The target is an Asp23/Gls24 family envelope stress response protein from Boudabousia liubingyangii, possibly just one domain of it: MAARAMNNTVRAATAEAFEVPTAAVSVSMQQDEAPLHVRVTTALPDKALASGTDLVTVLTTKRAALQPRLTHLLGAEVGTLDLTVASIYHPHEKEVTPTQRNRVE

The starting design is an 81-residue minibinder: SSAAELYREFREEFNRAWKEMSREEKEEAFKGGPQLRVSEEAVEKGKISKLKLILGIASFLASANFPPAILERFKEILRRA

In silico complex, binder last:
Amino acid sequence: MAARAMNNTVRAATAEAFEVPTAAVSVSMQQDEAPLHVRVTTALPDKALASGTDLVTVLTTKRAALQPRLTHLLGAEVGTLDLTVASIYHPHEKEVTPTQRNRVE
Amino acid sequence: SSAAELYREFREEFNRAWKEMSREEKEEAFKGGPQLRVSEEAVEKGKISKLKLILGIASFLASANFPPAILERFKEILRRA
Repeated sequence: MAARAMNNTVRAATAEAFEVPTAAVSVSMQQDEAPLHVRVTTALPDKALASGTDLVTVLTTKRAALQPRLTHLLGAEVGTLDLTVASIYHPHEKEVTPTQRNRVE
Repeated sequence: SSAAELYREFREEFNRAWKEMSREEKEEAFKGGPQLRVSEEAVEKGKISKLKLILGIASFLASANFPPAILERFKEILRRA
């Protein structure tokens, strides 16, 4: 009965943790009853791929922080959090000015 | 190096590590239900970029619970990729 609200809560918390728009996060929860089994697919911002980044440790750390936070926010135990990064989000990639494109000429 | 080369290298190292693990270690590694969300078919057909494969492997490893020494072997494959 609060499934959509729970879904939105998970999306918002994940987006905050990953510094991506909520549109870049997808959530699937199988049951409304604890312990919850939460599956999240998210983008990763391109800055998180800076040279030397240990991507596994970054993701492990974010999952470890997010799981108890979701338990608090949802008021129900999150028994598993399956977190998948499937894309890169480019927040600084903007259109070049029109004078730099062929449509100027 | 292509996505196919990375996939093959990871698969081979995974198989070696799996043979080294005890039953208890195998159960612990997979208790969270990690999944590699990358189709072998897509990799073989050239439909998946190396970057997406790296992300898929990293997500799988981050959701798993491998012994630290084994995890470092998998991380090294990603570092070289």

The target's site has a helical side, including L55, V56, T57, L59 and R63, and a strand running from L81 to V85 that leads into a loop. The binder lays its fourth helix across both, with R37 reaching from a loop to the target's D82 and K75 from the fifth helix to the target's D54. All structures and outcomes here come from a prediction model and have not been tested experimentally.

Each trial makes substitutions in the baseline, the best design so far.

## Trial 1: L61I

L61I, in the binder's fourth helix, ranks higher and becomes the baseline. Both side chains rest against the target's V56. Elsewhere, binder S63 gains a hydrogen bond to the backbone of target L83, while R37 and K75 lose some packing. The benefit may come from a small shift in how the helix sits.

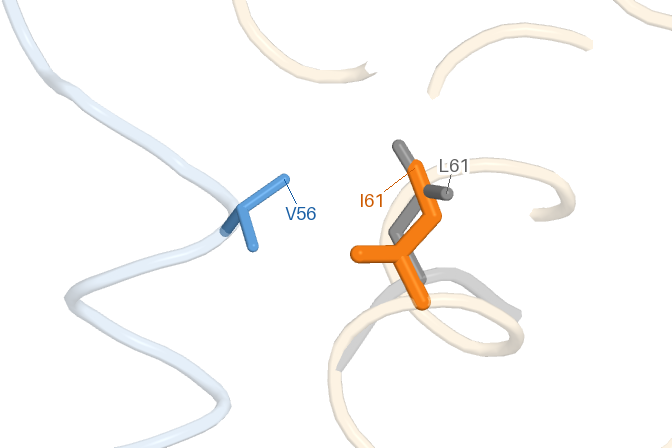
L61I beside target V56, with the old side chain in gray, the new one in orange and the target's residues in blue. The close-ups each come from a single predicted structure, whose polar contacts are dashed; some don't hold up in repeat predictions, and the text doesn't count them.

## Trial 2: L51F and L55I

With L51F and L55I, both in the fourth helix, computed binding drops sharply. F51 packs against the target's L49 and I88, which leucine only grazed, and I55 keeps the contacts with target V85 and I88. However, binder R37 loses its salt bridge to D82. Neither substitution can be blamed separately.

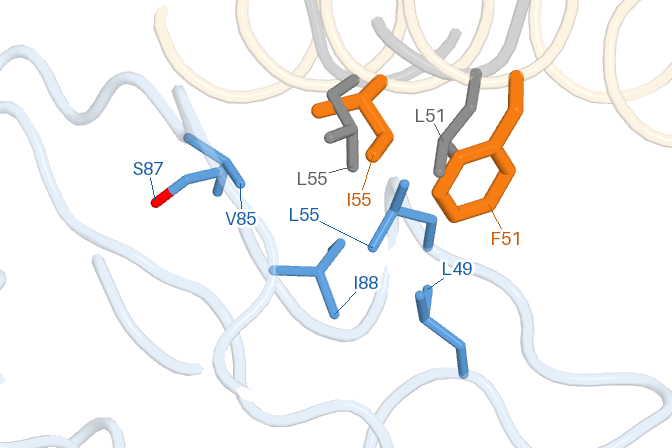
L51F and L55I with target L49, L55, V85, S87 and I88.

## Trial 3: L55I and L71V

Pairing L55I with L71V, in the fifth helix, ranks far lower. I55 adds the target's L49 and L55 to its neighbors, while position 71 stays at the fringe of target V56. The contacts do not explain the loss.

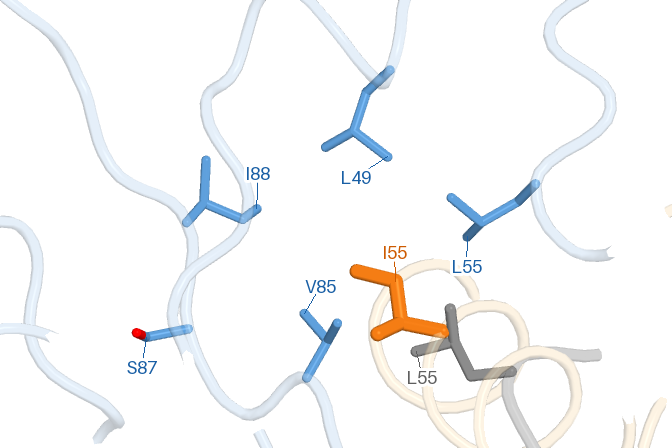
L55I among target L49, L55, V85, S87 and I88.

## Trial 4: L55M

L55M alone is predicted to be very harmful. Methionine retains target V85 and I88 and also reaches the target's L55. Both replacements tried here are hydrophobic, so this patch may favor leucine's particular shape, though only methionine is tested by itself.

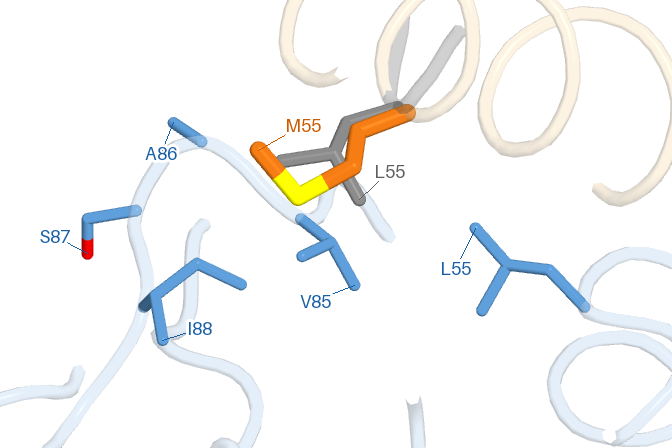
L55M with target L55 and V85 through I88.

## Trial 5: R37K and L71I

R37K with L71I outperforms the baseline by a wide margin in silico, and both are kept. Arginine formed a salt bridge with target D82 but also sat near the positive charge of target R39. The shorter lysine gives up both while keeping a hydrogen bond to target T84. Relief from repulsion is a plausible reason, although I71, still only brushing target V56, could help through the binder's own packing.

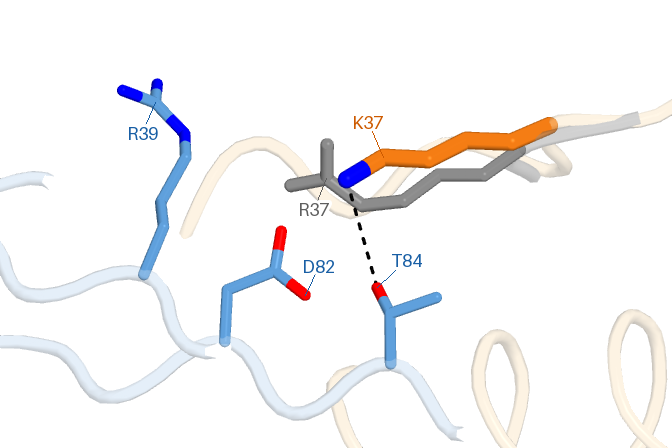
R37K near target R39, D82 and T84.

## Trial 6: N65Q and I71V

N65Q, in a loop, and I71V together come out behind in the prediction. Before and after, position 65 hardly meets target R63 and position 71 hardly meets target V56. Binder A62 even gains packing on target T60, so the interface offers no clear cause.

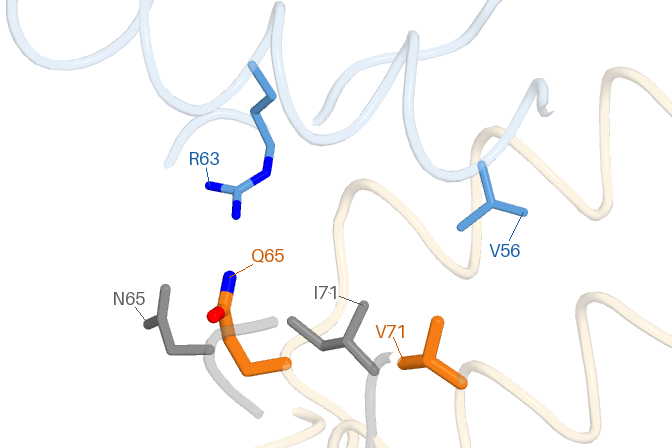
N65Q and I71V with target V56 and R63.

## Trial 7: K37R and I61L

Reverting through K37R and I61L sends computed binding steeply down. Arginine regains the bridge to target D82 along with its closeness to R39, while L61 packs on target V56 as isoleucine did. This fits the repulsion idea, but position 37 again does not change alone.

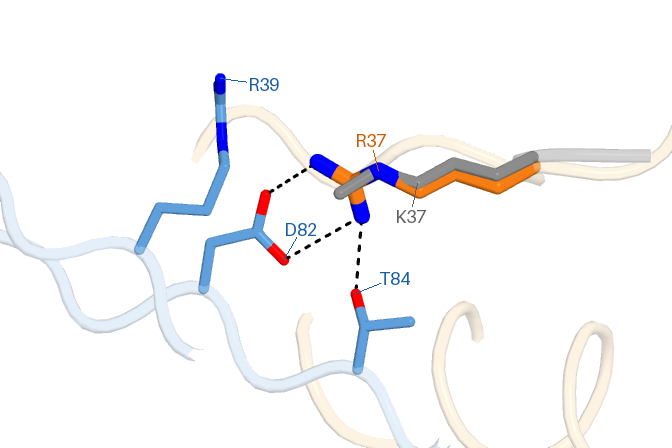
K37R beside target R39, D82 and T84.

## Trial 8: A62Y and K75V

The combination of A62Y and K75V ranks far lower, and the model cannot place the binder reliably. A62 had nestled against target L59, where a tyrosine ring may not fit. Valine, meanwhile, cannot supply K75's salt bridge to target D54 or its hydrogen bond to T57. Either could be responsible.

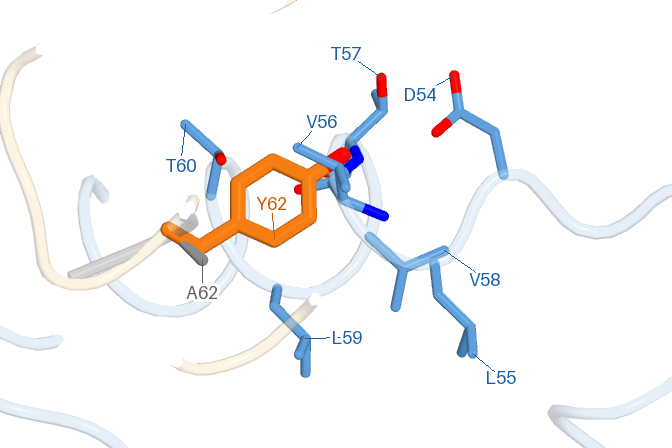
A62Y, with the variant laid onto the earlier design's pose, beside target D54 through T60.

## Trial 9: A62K

A62K by itself badly underperforms in silico. Alanine packed on target L59 and made a backbone hydrogen bond to target R63. With lysine, the binder adopts a different pose and position 62 has no consistent partner. A long, positive side chain probably suits neither the tight space nor the neighboring arginine.

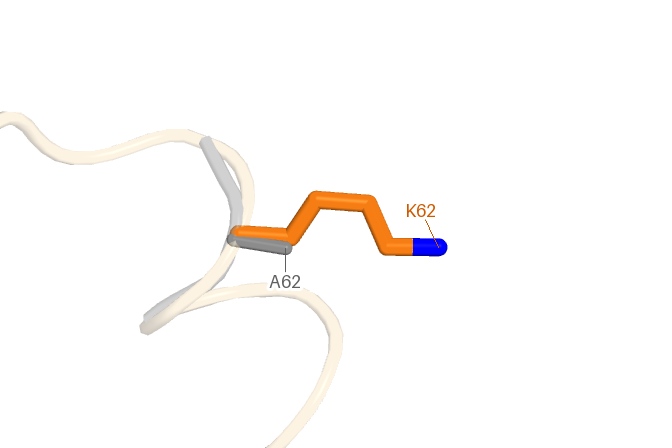
A62K, with the old binder laid onto the new pose and no target residue near enough to draw.

## Trial 10: K75R

K75R is predicted to be harmful. Arginine preserves the salt bridge to target D54 and the hydrogen bond to T57, but loses lysine's packing on V56. Matching the charge is apparently not enough.

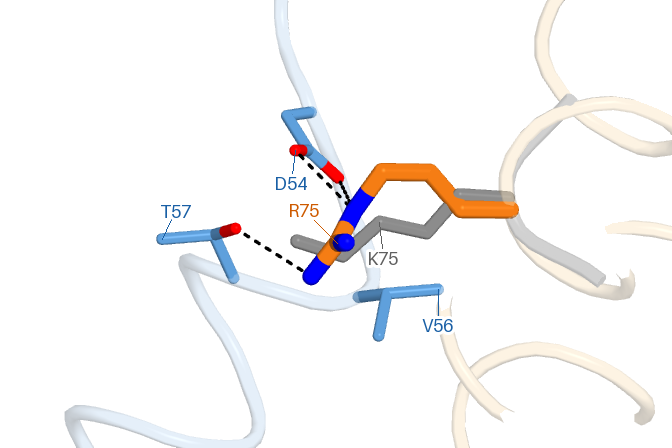
K75R with target D54, V56 and T57.

## Trial 11: I61F and A62V

Enlarging two neighbors with I61F and A62V leaves the design far behind in the prediction. F61 still meets target V56. V62 packs on target L59 and R63, but the backbone hydrogen bond disappears, as does the packing of binder A58 on target L55. The added bulk may lift the helix out of its seat.

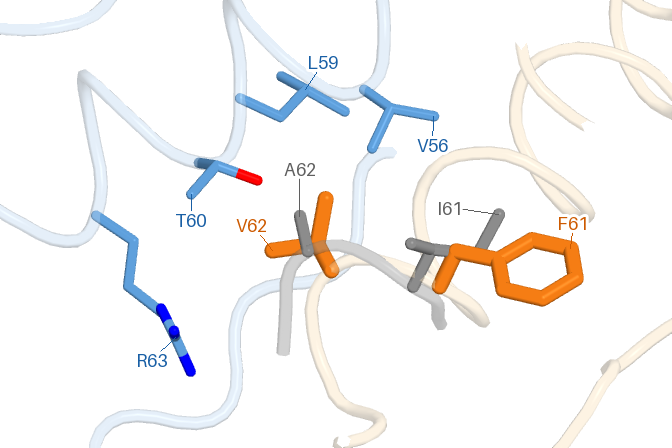
I61F and A62V with target V56, L59, T60 and R63.

## Trial 12: G32D and L51E

Computed binding falls a long way with G32D and L51E. In its loop, D32 gains a salt bridge to target R63 and packs on T80, which glycine scarcely reached. E51 puts a charge beside the hydrophobic target I88. That mismatch, or the loss of glycine's flexibility, may outweigh the new bridge.

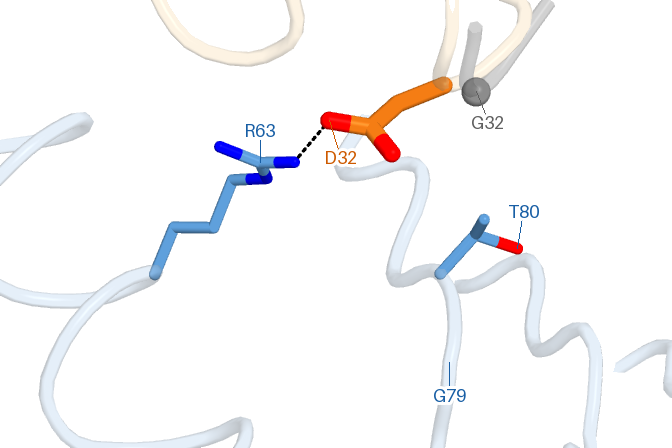
G32D near target R63, G79 and T80.

## Trial 13: I61L and S63N

I61L with S63N comes out ahead in the prediction and becomes the baseline. Position 61 keeps its contact with target V56. Like serine, N63 packs on target D82 and hydrogen-bonds to the L83 backbone, but it also bonds to the target's R63. Its amide can both donate and accept hydrogen bonds, which suits linking strand and helix. That link is the likelier source of the gain, since L61I ranked higher on its own.

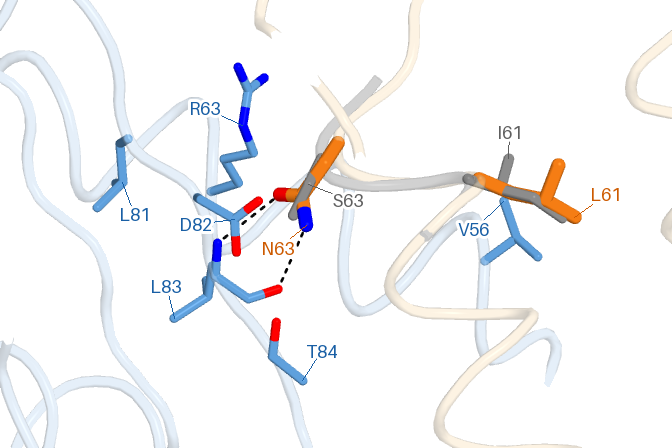
S63N and I61L with target V56, R63 and L81 through T84.

## Trial 14: K75R

Tried on the new baseline, K75R ranks lower. Arginine again keeps the polar contacts with target D54 and T57. This time it holds on to V56 but loses packing on D54, and binder A62 slips off target T60. Both attempts suggest that the slimmer lysine fits better.

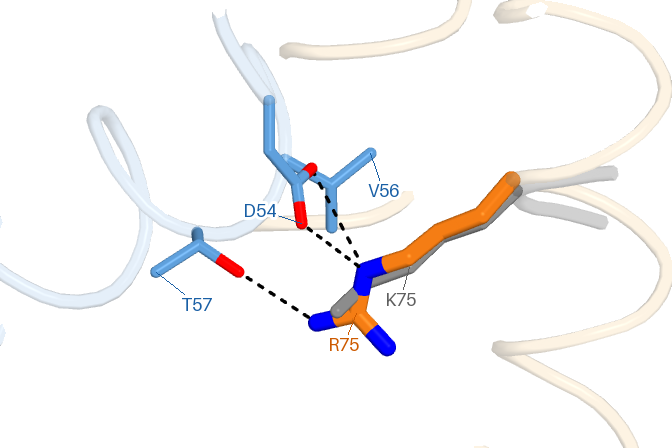
K75R beside target D54, V56 and T57.

## Trial 15: Q35Y and N63H

Q35Y plus N63H underperforms heavily in silico. In the loop, Q35 skimmed target D82, and tyrosine finds no lasting contact. H63 keeps asparagine's hydrogen bonds and adds packing on target R63 and L83. The cause is not evident from these contacts.

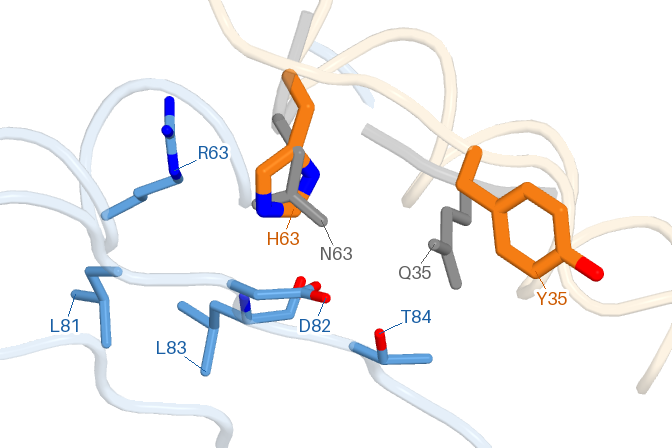
N63H and Q35Y with target R63 and L81 through T84.

## Trial 16: I54V

I54V is predicted to be harmless, ranking about level with the baseline, which stays in place. Both residues lie at the edge of the target's L55, so trimming a methyl group probably removes little from the interface.

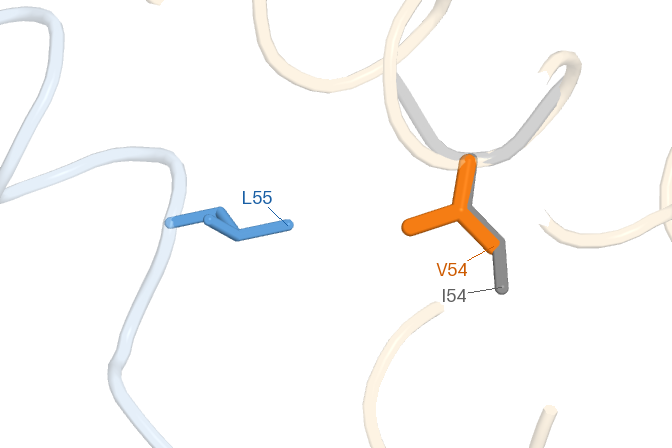
I54V next to target L55.

## Trial 17: K37E and K52R

K37E and K52R together are predicted to do serious harm. In this baseline, K37 has a salt bridge to target D82 as well as its hydrogen bond to T84. Glutamate loses both, and D82 probably repels it. R52, in the fourth helix, gains packing on target A86, but binder N63 loses its bond to target R63, gaining one to D82.

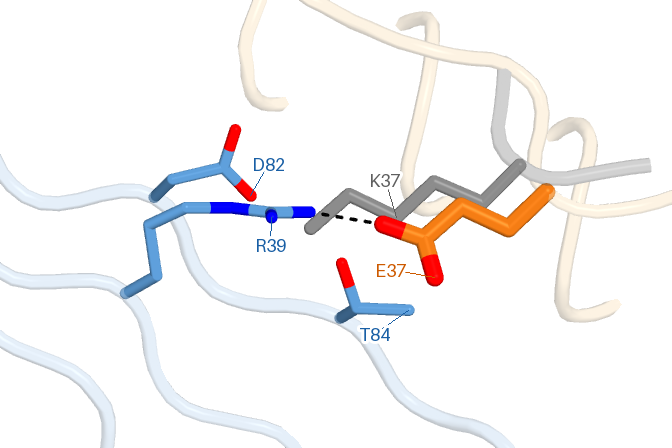
K37E near target R39, D82 and T84.

## Trial 18: K52W and I71T

The design with K52W and I71T ranks much lower. Tryptophan, like lysine, only grazes target A86, and T71 loses the faint contact with target V56. Binder K37 also lets go of target D82 and T84. These peripheral substitutions may disturb the binder's shape, perhaps because threonine is too polar for position 71.

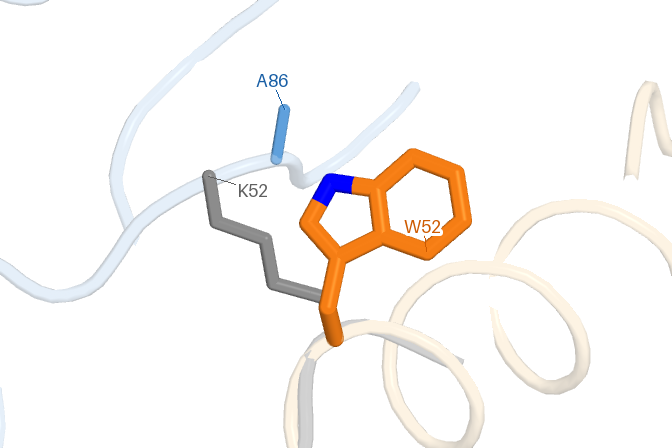
K52W beside target A86.

## What this target wants

The best design is the one from trial 13, carrying R37K, S63N and L71I, with leucine back at position 61. It ranks far higher than the start, and its interface is predicted with confidence.

Final sequence: SSAAELYREFREEFNRAWKEMSREEKEEAFKGGPQLKVSEEAVEKGKISKLKLILGIASFLANANFPPAIIERFKEILRRA

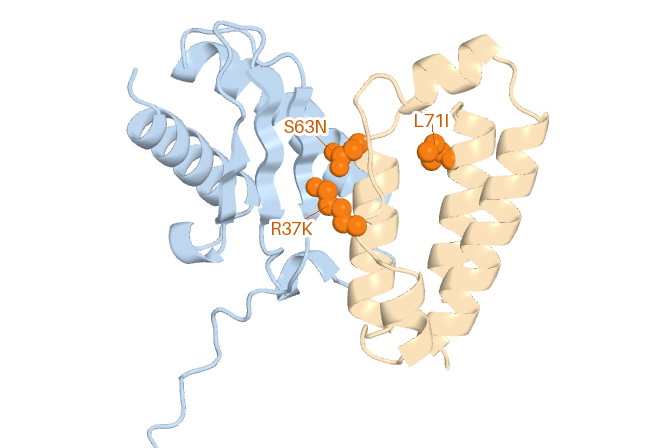
The final complex, with the target in pale blue, the binder in pale orange and the side chains that differ from the start as orange spheres.

The predictions favor a fourth helix with modestly sized hydrophobic side chains. Binder L55 sits against target V85, S87 and I88, with L51 beside I88. Leucine or isoleucine at 61 covers target V56. Alanine at 62 fits against target L59 and T60, and every design with something larger there ranks far lower. Binder A58 and S59, never varied, contact the target's L55 and strand, respectively.

Around this core, the predictions favor asparagine at 63 to link target R63 with the L83 backbone, lysine at 37 for target D82 and T84, and lysine at 75 for target D54, V56 and T57. Isoleucine at 71 is retained, though its own contribution is never isolated.

They disfavor replacing binder L55, adding bulk at 62 and using arginine at 75. Arginine or glutamate at 37 and a charge at 51 also look unfavorable, though these are tested only alongside other substitutions. Extra contacts often accompany a lower rank, so fit appears to matter more here than touching more of the target.